Q: The target is a helix-turn-helix protein from Enterobacterales.

Target sequence: MNDINEKLGLFLRNERILNSLSGAELAEILNISQQQVSRYERGQHNFTVKFLIFYCKALHISLDKLITHVFLSESDIEFNAIYTTKFRAVELENSINNNK

Starting antibody Fv, numbered sequentially along each chain: VH: EVQLVESGGGLVQPGGSLRLSCAASGFTLSDYSMNWVRQAPGKGLEWVGEIQPEFLGGTTHYAESVKGRFTISRDDSKNSLYLQMNSLKTEDTAVYYCARRRLPIPIFGEPEDDEYPWGQGTTVTVSS VL: DIVMTQTPLSLSVTPGQPASISCKSSQSMESRYAPVRLNWVLQKPGQSPQRLIYEVSNRDSGVPDRFSGSGSGTDFTLKISRVEAEDVGVYYCMQDKFLPTFGQGTKLEIK

Here is the predicted structure of the unmutated complex.
Amino acid sequence: MNDINEKLGLFLRNERILNSLSGAELAEILNISQQQVSRYERGQHNFTVKFLIFYCKALHISLDKLITHVFLSESDIEFNAIYTTKFRAVELENSINNNK
Amino acid sequence: EVQLVESGGGLVQPGGSLRLSCAASGFTLSDYSMNWVRQAPGKGLEWVGEIQPEFLGGTTHYAESVKGRFTISRDDSKNSLYLQMNSLKTEDTAVYYCARRRLPIPIFGEPEDDEYPWGQGTTVTVSS
Amino acid sequence: DIVMTQTPLSLSVTPGQPASISCKSSQSMESRYAPVRLNWVLQKPGQSPQRLIYEVSNRDSGVPDRFSGSGSGTDFTLKISRVEAEDVGVYYCMQDKFLPTFGQGTKLEIK
């Protein structure tokens, strides 16, 4: 259980640092305590999906970036890149057809 | 349209208890922090307390003047907010409003940011 | 707690003339990643409070453009370019960057 929370926490901590935010500044944005930010970053709390999405919004993290860096293995990343290319090609073709 | 309707006010003796309700419609209460604000007769607005949505931990905060005596709760399934007031004092006499708090950043499903709804208020009178 | 100090506390204005209300906060309202959370609220006689301005200068829907907000840091101003009879009431500045606090209110009357 703590393995995924540790991966999420580390990823979110790194993203906070990339945004040049202190733990206290992020806590203000999330409207939680600085101690809670530290606990999430150390993987000591489970994330609800709703809270994780909110956290990512606060750090300007796209859902794609989150999935790719946290949830996917290297082989899953390669598969996802192939799938995404095909999906976008199909989506573009549908858009062209709808605009006839 | 966003609406907040407060109820449960009345006359109560010092030391008594009263429970206020706030019925929300036109928005999903579970997405927002909510405030209670009061106004004593002839006085300005005074913040009473807040409750965060569950996804932020559901934390409550209170003004020092009511801490330990008042408890804010929510029932998101009924889209309702409550204020339990215990050990009431004459100084607690006021019109009580519930109000939606705007978060520091937008969240998903948030209605238009051009409104900040206040209810019509409910009157609490604490006197012998 | 953050103290919000309004001046003046009472204002009597001839119709058609401008009005200006100052609000000073005990701490900076500036935030690097969020809008400044300084609001103006009007309570007309016999009515519930209503928000006029949010994030310093954004008018709520239906608020006439004669109302404008400005300021930064700790110093904020609400201006009414031409006061009308319907503008009477009590004006509050309010911050909700921290636990919410209100100014004392400025009562606007027609002279």
């Amino acid at each position: 259980m703590n393995d995924i929370n540790e991966k999420l926490g580390l990823f979110l901590r790194n993203e906070r640092i990339l945004n040049s935010l202190s733990g206290a500044e992020l806590a203000e944005i999330l409207n939680i305590s600085q101690q809670q930010v530290s606990r999430y970053e150390r993987g000591q709390h489970n994330f609800t999906v709703k809270f994780l999405i909110f956290y990512c919004k606060a750090l300007h993290i796209s859902l794609d970036k989150l999935i790719t860096h946290v949830f996917l293995s290297e082989s899953d990343i390669e598969f996802n890149a192939i799938y995404t290319t095909k999906f976008r090609a199909v989506e573009l073709e549908n858009s062209i057809n709808n605009n006839k | 349209e966003v609406q907040l309707v407060e109820s449960g006010g009345g006359l109560v003796q010092p030391g008594g208890s009263l429970r206020l309700s706030c019925a929300a419609s036109g928005f999903t209460l579970s997405d927002y922090s909510m405030n209670w604000v009061r106004q004593a007769p002839g006085k300005g607005l005074e913040w009473v307390g807040e409750i965060q949505p569950e996804f932020l931990g559901g934390t409550t905060h209170y003004a020092e003047s009511v801490k330990g005596r008042f408890t804010i709760s929510r029932d998101d399934s009924k889209n309702s907010l409550y204020l339990q007031m215990n050990s009431l004092k004459t100084e607690d006499t006021a019109v009580y409003y519930c109000a939606r708090r705007r978060l520091p950043i937008p969240i998903f499903g948030e209605p238009e940011d051009d409104e900040y709804p206040w209810g019509q208020g409910t009157t609490v009178t604490v006197s012998s | 707690d953050i103290v919000m100090t309004q001046t003046p506390l009472s204002l009597s204005v001839t119709p058609g003339q401008p009005a200006s209300i100052s609000c000073k906060s005990s701490q900076s309202m500036e935030s690097r990643y969020a809008p400044v959370r300084l609001n103006w609220v009007l309570q007309k006689p016999g009515q519930s409070p209503q928000r006029l301005i949010y994030e310093v200068s954004n008018r709520d829907s239906g608020v006439p453009d004669r109302f404008s907000g400005s300021g930064s840091g700790t110093d904020f101003t609400l201006k009414i370019s031409r006061v009308e009879a319907e503008d009477v009431g009590v004006y509050y500045c309010m911050q909700d960057k921290f636990l919410p606090t209100f100014g004392q209110g400025t009562k606007l009357e027609i002279k």

A: The structures and effects discussed here all come from computational prediction, with no binding measurements behind them.

Q: What happens on mutating heavy-chain phenylalanine 108 to arginine, in CDR-H3?

A: The mutation is predicted to be neutral. Phe108 rests against target Lys50 and Ile53, whereas arginine only grazes target Lys57. The ring's packing therefore seems dispensable. The starting design remains the reference, the best so far and the basis for the next mutation.

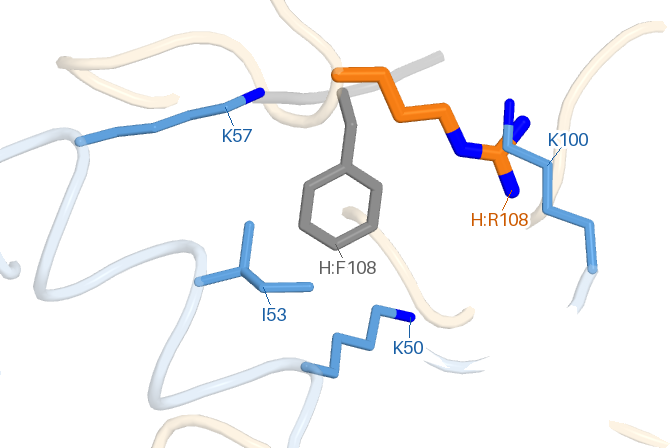
Heavy-chain phenylalanine 108 (gray) to arginine (orange), with target Lys50, Ile53 and Lys57 in blue. These views use one predicted model apiece and draw its polar contacts as dashes; the text follows the consensus of the predictions, so the two can differ.

Q: And light-chain arginine 32 to asparagine, in CDR-L1?

A: Predicted affinity falls. Arg32 forms a salt bridge with target Glu25 and a hydrogen bond to the backbone of target Ser20. Asparagine is shorter and uncharged, so it may lose both without compensation, though its placement is too uncertain to tell.

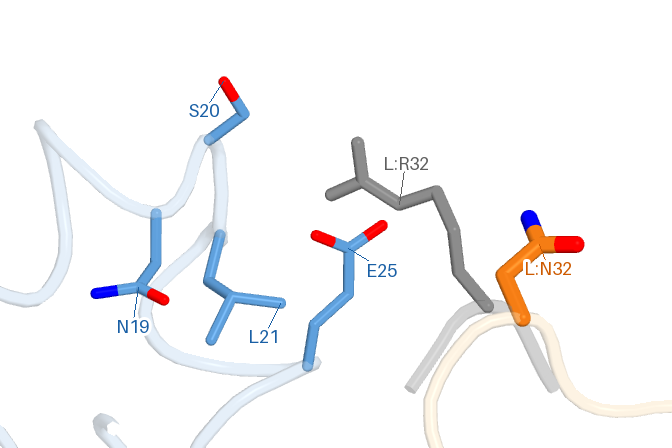
Light-chain arginine 32 to asparagine, near target Ser20 and Glu25.

Q: What about two heavy-chain mutations together, serine 33 to glycine in CDR-H1 and arginine 101 to serine in CDR-H3?

A: Their predicted effect is negative. Both original residues only brush target Asn31, and the new design has no reliable modelled arrangement. Such faint contacts do not explain the loss, and neither mutation can be singled out.

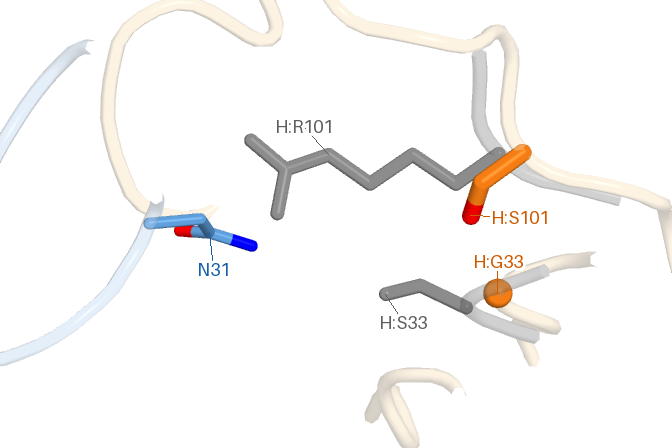
Heavy-chain serine 33 to glycine and arginine 101 to serine, overlaid on the reference pose beside target Asn31.

Q: How does heavy-chain isoleucine 105 to valine fare, in CDR-H3?

A: Predicted affinity is about the same, so isoleucine stays. It sits against a hydrophobic patch formed by target Ile29, Phe54 and Ala58. Valine's contacts are uncertain, but it is also branched and nonpolar, just one carbon smaller, which may explain the tolerance.

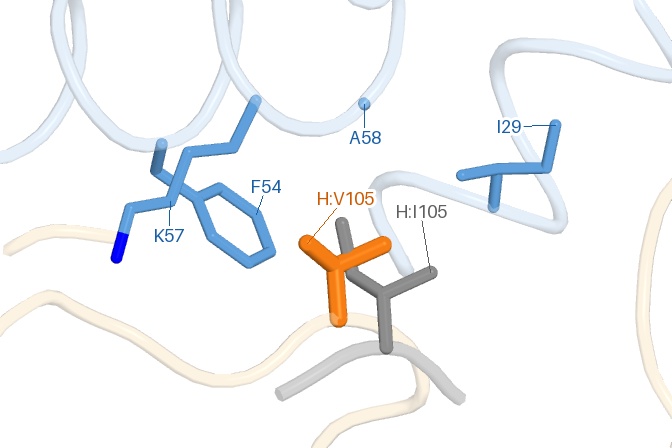
Heavy-chain isoleucine 105 to valine, with target Ile29, Phe54 and Ala58.

Q: In the same loop, what does heavy-chain isoleucine 107 to tyrosine do?

A: It is predicted to be neutral. Ile107 lies against target Phe54. Tyrosine keeps that contact and reaches target Lys50, while heavy-chain Pro104 picks up packing against target Ile29. The added contacts bring no clear predicted gain, and the mutation is not kept.

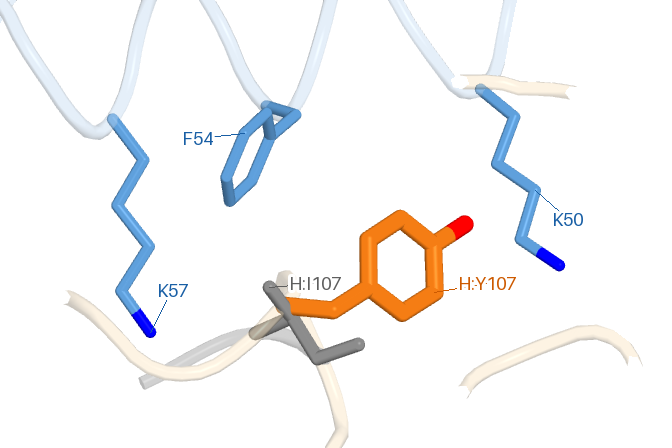
Heavy-chain isoleucine 107 to tyrosine, beside target Lys50, Phe54 and Lys57.

Q: And heavy-chain phenylalanine 108 to methionine?

A: Predicted affinity holds level, leaving the reference unchanged. The flexible, nonpolar methionine retains the contact with target Ile53 but gives up the one with Lys50. As with arginine, this suggests that the position does not require an aromatic ring.

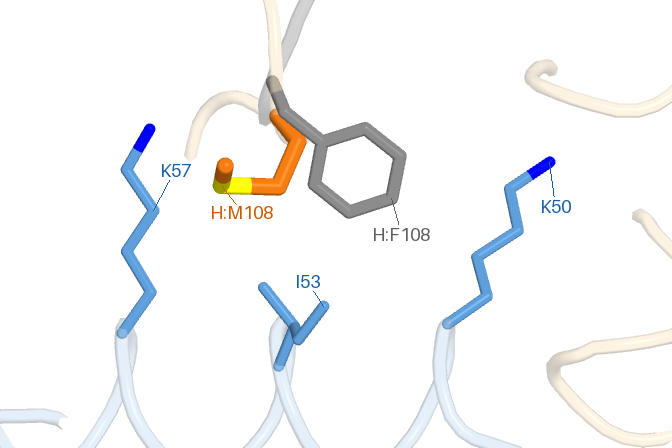
Heavy-chain phenylalanine 108 to methionine, with target Lys50, Ile53 and Lys57.

Q: What comes of heavy-chain proline 106 to tryptophan, also in CDR-H3?

A: This design has lower predicted affinity. The backbone of Pro106 hydrogen-bonds to target Lys57, and tryptophan cannot be placed with confidence. Proline restricts backbone shape, so exchanging it for a bulky residue may disturb the loop or crowd the interface.

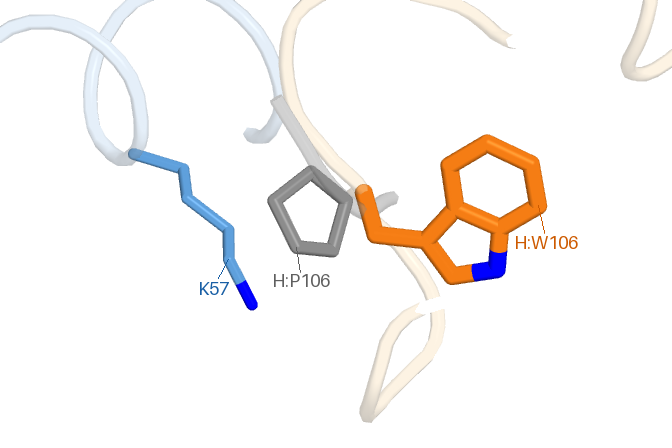
Heavy-chain proline 106 to tryptophan, near target Lys57.

Q: In CDR-H2, what about heavy-chain leucine 56 to threonine?

A: The mutation is predicted to be deleterious. Leu56 nestles against target Phe51 and Phe54. The new contacts are unresolved, but a shorter, more polar threonine would plausibly cover those aromatic rings less well.

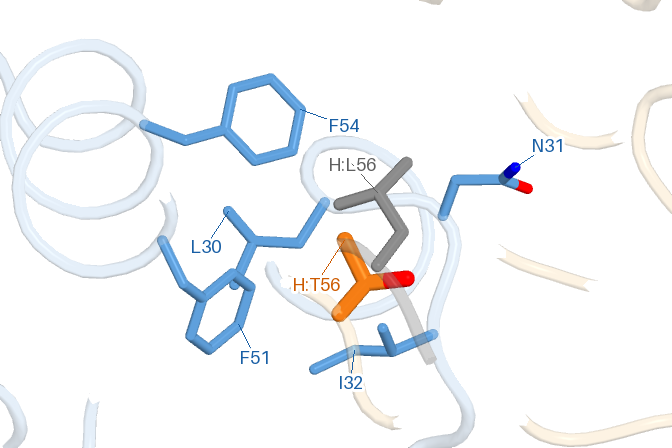
Heavy-chain leucine 56 to threonine, with target Asn31, Phe51 and Phe54.

Q: Suppose heavy-chain aspartate 31 to glutamate, in CDR-H1, is paired with heavy-chain phenylalanine 55 to serine, in CDR-H2?

A: Predicted affinity falls. Asp31 makes a salt bridge with target Lys50, and Phe55 presses against target Lys50, Phe51 and Phe54. No dependable structure emerges for the pair. Glutamate preserves the charge while serine removes the ring, making serine the likelier cause, but this design cannot separate them.

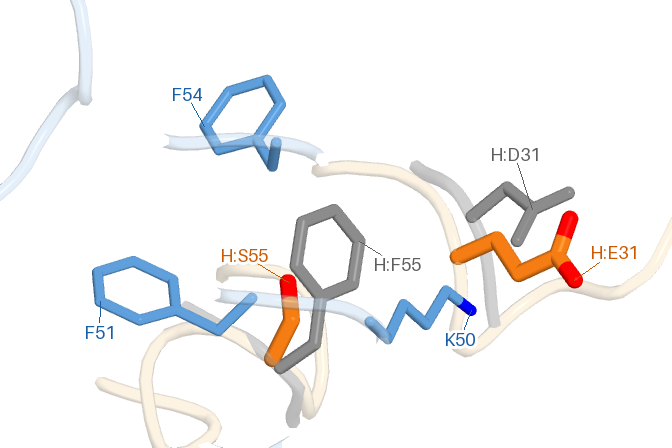
Heavy-chain aspartate 31 to glutamate and phenylalanine 55 to serine, overlaid on the reference pose with target Lys50, Phe51 and Phe54.

Q: What about heavy-chain serine 30 to glutamine in CDR-H1, with heavy-chain leucine 103 to phenylalanine in CDR-H3?

A: Together they have a negative predicted effect. Ser30 only skims target Lys50, as Leu103 does target Phe54. Both replacements are larger, but their positions are uncertain, and the contacts leave the loss unexplained.

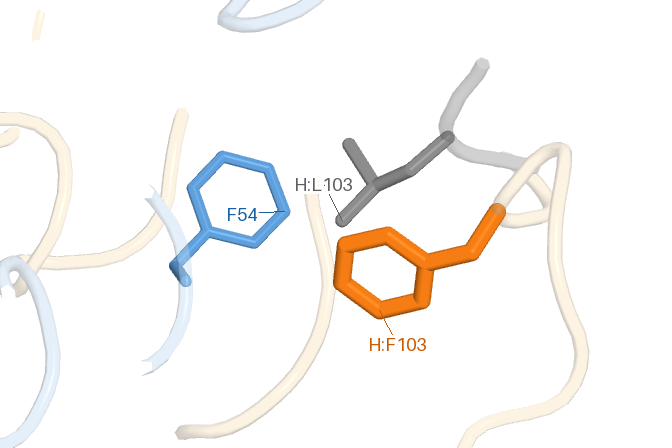
Heavy-chain leucine 103 to phenylalanine, overlaid on the reference pose beside target Phe54.

Q: How does light-chain arginine 32 to histidine compare with the reference?

A: Predicted affinity is essentially unchanged, and arginine stays. Its bonds to target Ser20 and Glu25 give way to glancing contacts, but neighboring light-chain Tyr33 gains a hydrogen bond and packing with target Glu28. That compensation may be why histidine is tolerated where asparagine is not.

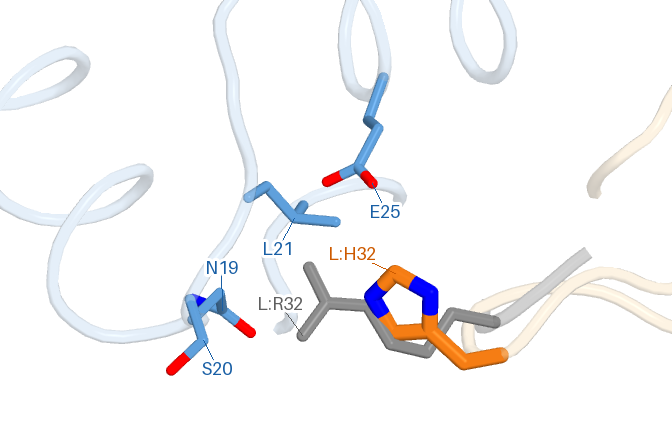
Light-chain arginine 32 to histidine, near target Ser20 and Glu25.

Q: And heavy-chain phenylalanine 55 to tryptophan, combined with light-chain arginine 32 to serine?

A: The combination is predicted to be deleterious. Tryptophan may be too large for the site at target Lys50, Phe51 and Phe54, and serine cannot form the salt bridge to target Glu25. Neither is reliably positioned, and either or both could be responsible.

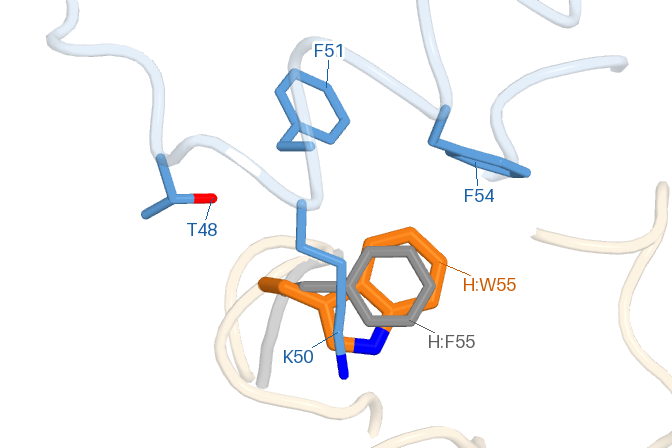
Heavy-chain phenylalanine 55 to tryptophan, with target Thr48, Lys50, Phe51 and Phe54.

Q: What does heavy-chain phenylalanine 55 to tyrosine do on its own?

A: Predicted affinity is lower. Tyrosine adds only a hydroxyl to the ring that meets target Lys50, Phe51 and Phe54. The resulting geometry is unclear, but the site may lack room or a hydrogen-bond partner for that group.

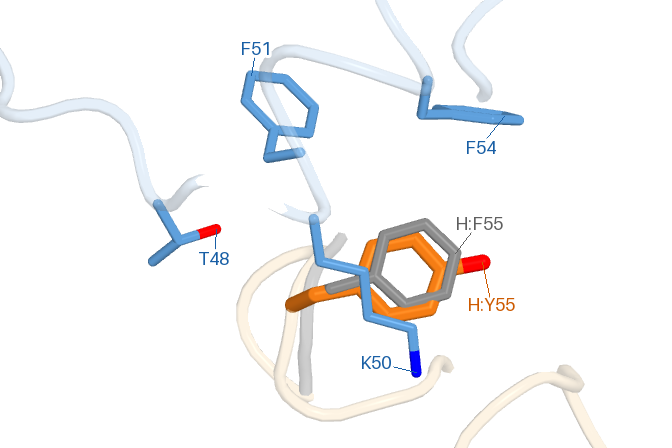
Heavy-chain phenylalanine 55 to tyrosine, overlaid on the reference pose with target Thr48, Lys50, Phe51 and Phe54.

Q: And heavy-chain phenylalanine 55 to glycine?

A: The predicted effect is negative here too. Glycine leaves no side chain to pack against the target and makes the backbone more flexible, and the complex is not confidently modelled. Taken with the other replacements, this suggests that the site suits phenylalanine's size and nonpolar character. The starting design is still the reference.

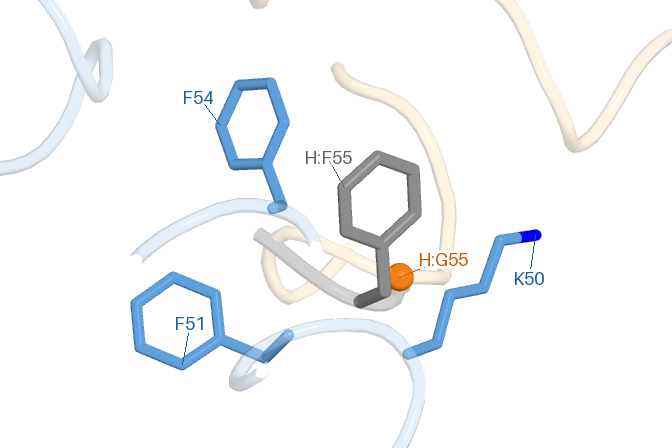
Heavy-chain phenylalanine 55 to glycine, overlaid on the reference pose with target Lys50, Phe51 and Phe54.

Q: What happens with heavy-chain serine 33 to asparagine, in CDR-H1?

A: Predicted affinity rises. Serine hardly reaches target Asn31, whereas the longer asparagine hydrogen-bonds to it. Amides make good partners because each can donate and accept hydrogen bonds. Heavy-chain Leu56 also gains packing against target Asn31, and heavy-chain Leu103 against target Asn31 and Phe54, so the benefit may extend beyond the new bond. This design becomes the reference.

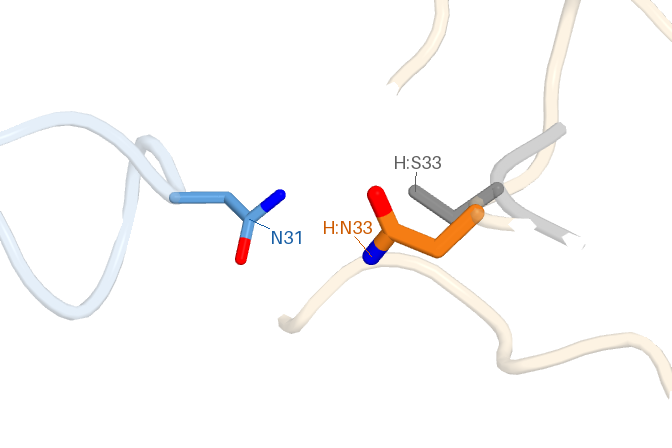
Heavy-chain serine 33 to asparagine, beside target Asn31.

Q: On that background, what about heavy-chain proline 104 to asparagine with heavy-chain phenylalanine 108 to proline, both in CDR-H3?

A: Predicted affinity is much higher. Pro104 lies against target Ile29 and Asn31. Asparagine keeps that packing, hydrogen-bonds to the backbone of target Glu28, and bonds through its own backbone to target Asn31. Unlike proline, it has hydrogen-bond donors to offer. Phe108 packs against only target Ile53 in the reference, while the compact Pro108 meets target Lys50, Ile53 and Phe54.

The light chain also gains contacts: its Ser31 hydrogen-bonds to target Glu28, and its Tyr33 and Ala34 settle against target Glu25 and Glu28, respectively. Meanwhile, heavy-chain Asn33 loses its bond to target Asn31, heavy-chain Leu56 loses its packing there, and heavy-chain Pro106 loses its bond to target Lys57. The loop may be seating differently, but neither mutation can take the credit alone. Both join the reference.

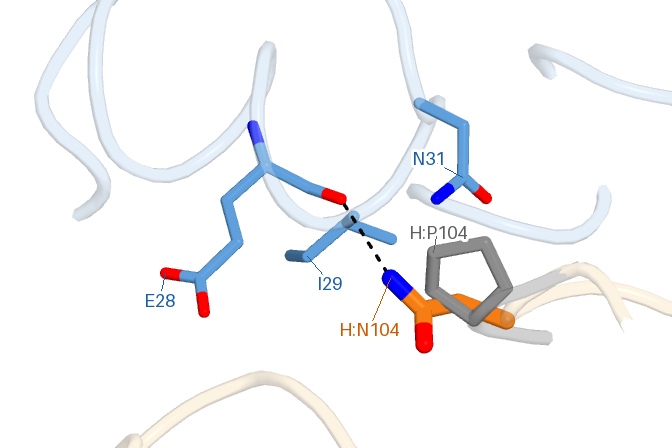
Heavy-chain proline 104 to asparagine, with target Glu28, Ile29 and Asn31.

Q: How does heavy-chain leucine 103 to tyrosine fare in that loop?

A: Predicted affinity falls sharply. Leu103 now fits against both target Asn31 and Phe54, and tyrosine keeps only the Asn31 contact. A rigid aromatic ring may fit poorly where branched leucine reaches both. The earlier design with phenylalanine here is consistent with that idea, although it carries a second mutation. Leucine is retained.

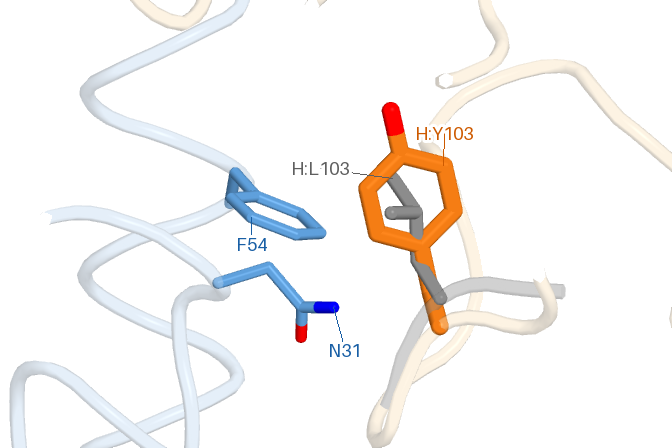
Heavy-chain leucine 103 to tyrosine, near target Asn31 and Phe54.

Q: And heavy-chain glycine 57 to aspartate, in CDR-H2?

A: The mutation is predicted to be beneficial. Glycine has no consistent target contact, while aspartate forms a salt bridge with target Arg39 and both hydrogen-bonds to and rests against target His45. Its negative charge appears to complement this patch.

Nearby, the backbones of heavy-chain Phe55 and Leu56 gain hydrogen bonds to target His45 and Tyr40, respectively. Heavy-chain Gln52 switches its hydrogen bond from the backbone of target Asn31 to target Gln36, and heavy-chain Asn104 loses its packing against target Ile29. This design becomes the reference.

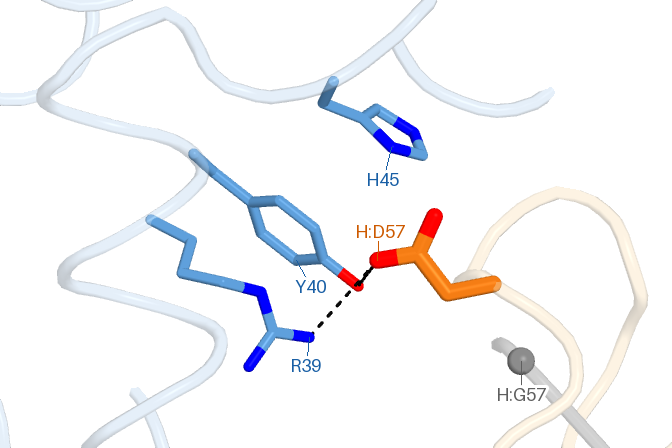
Heavy-chain glycine 57 to aspartate, with target Arg39, Tyr40 and His45.

Q: Which design is best overall?

A: It is this reference, which carries four heavy-chain mutations: serine 33 to asparagine, glycine 57 to aspartate, proline 104 to asparagine and phenylalanine 108 to proline. Its predicted affinity is far higher than the starting design's, and its interface is modelled with confidence.

Final sequence: VH: EVQLVESGGGLVQPGGSLRLSCAASGFTLSDYNMNWVRQAPGKGLEWVGEIQPEFLDGTTHYAESVKGRFTISRDDSKNSLYLQMNSLKTEDTAVYYCARRRLNIPIPGEPEDDEYPWGQGTTVTVSS VL: DIVMTQTPLSLSVTPGQPASISCKSSQSMESRYAPVRLNWVLQKPGQSPQRLIYEVSNRDSGVPDRFSGSGSGTDFTLKISRVEAEDVGVYYCMQDKFLPTFGQGTKLEIK

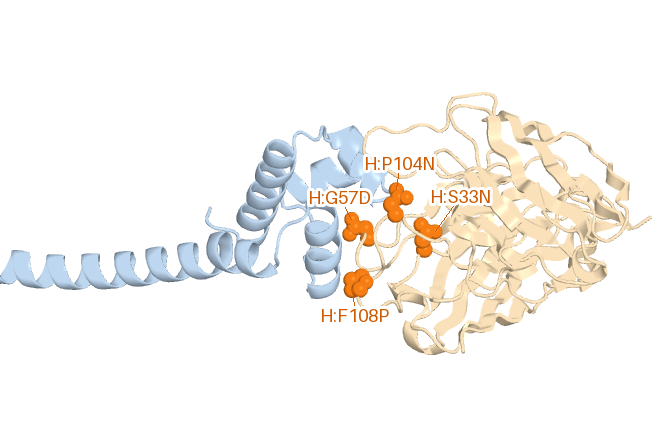
The whole final complex, with the target pale blue, the antibody pale orange and side chains that differ from the start as orange spheres.

Q: What does this target want from a binder?

A: The predictions favor a closely fitted nonpolar core around target Phe54, supplied by heavy-chain Phe55, Leu56, Leu103, Ile105 and Pro108. In the starting design, position 105 tolerates valine and position 108 needs no aromatic ring.

Around that core, they favor complementary charges: heavy-chain Asp31 and Asp57 facing target Lys50 and Arg39, and light-chain Arg32 and Lys97 facing target Glu25 and Glu28. They also favor hydrogen-bond partners for target Asn31 and the nearby backbone. Heavy-chain Asn104, introduced together with Pro108, fills that role in the final design.

In the heavy chain, the predictions argue against replacing Phe55, or placing threonine at 56, tyrosine at 103 or tryptophan at 106. In the light chain, they disfavor giving up the bonds of Arg32 without compensating contacts nearby.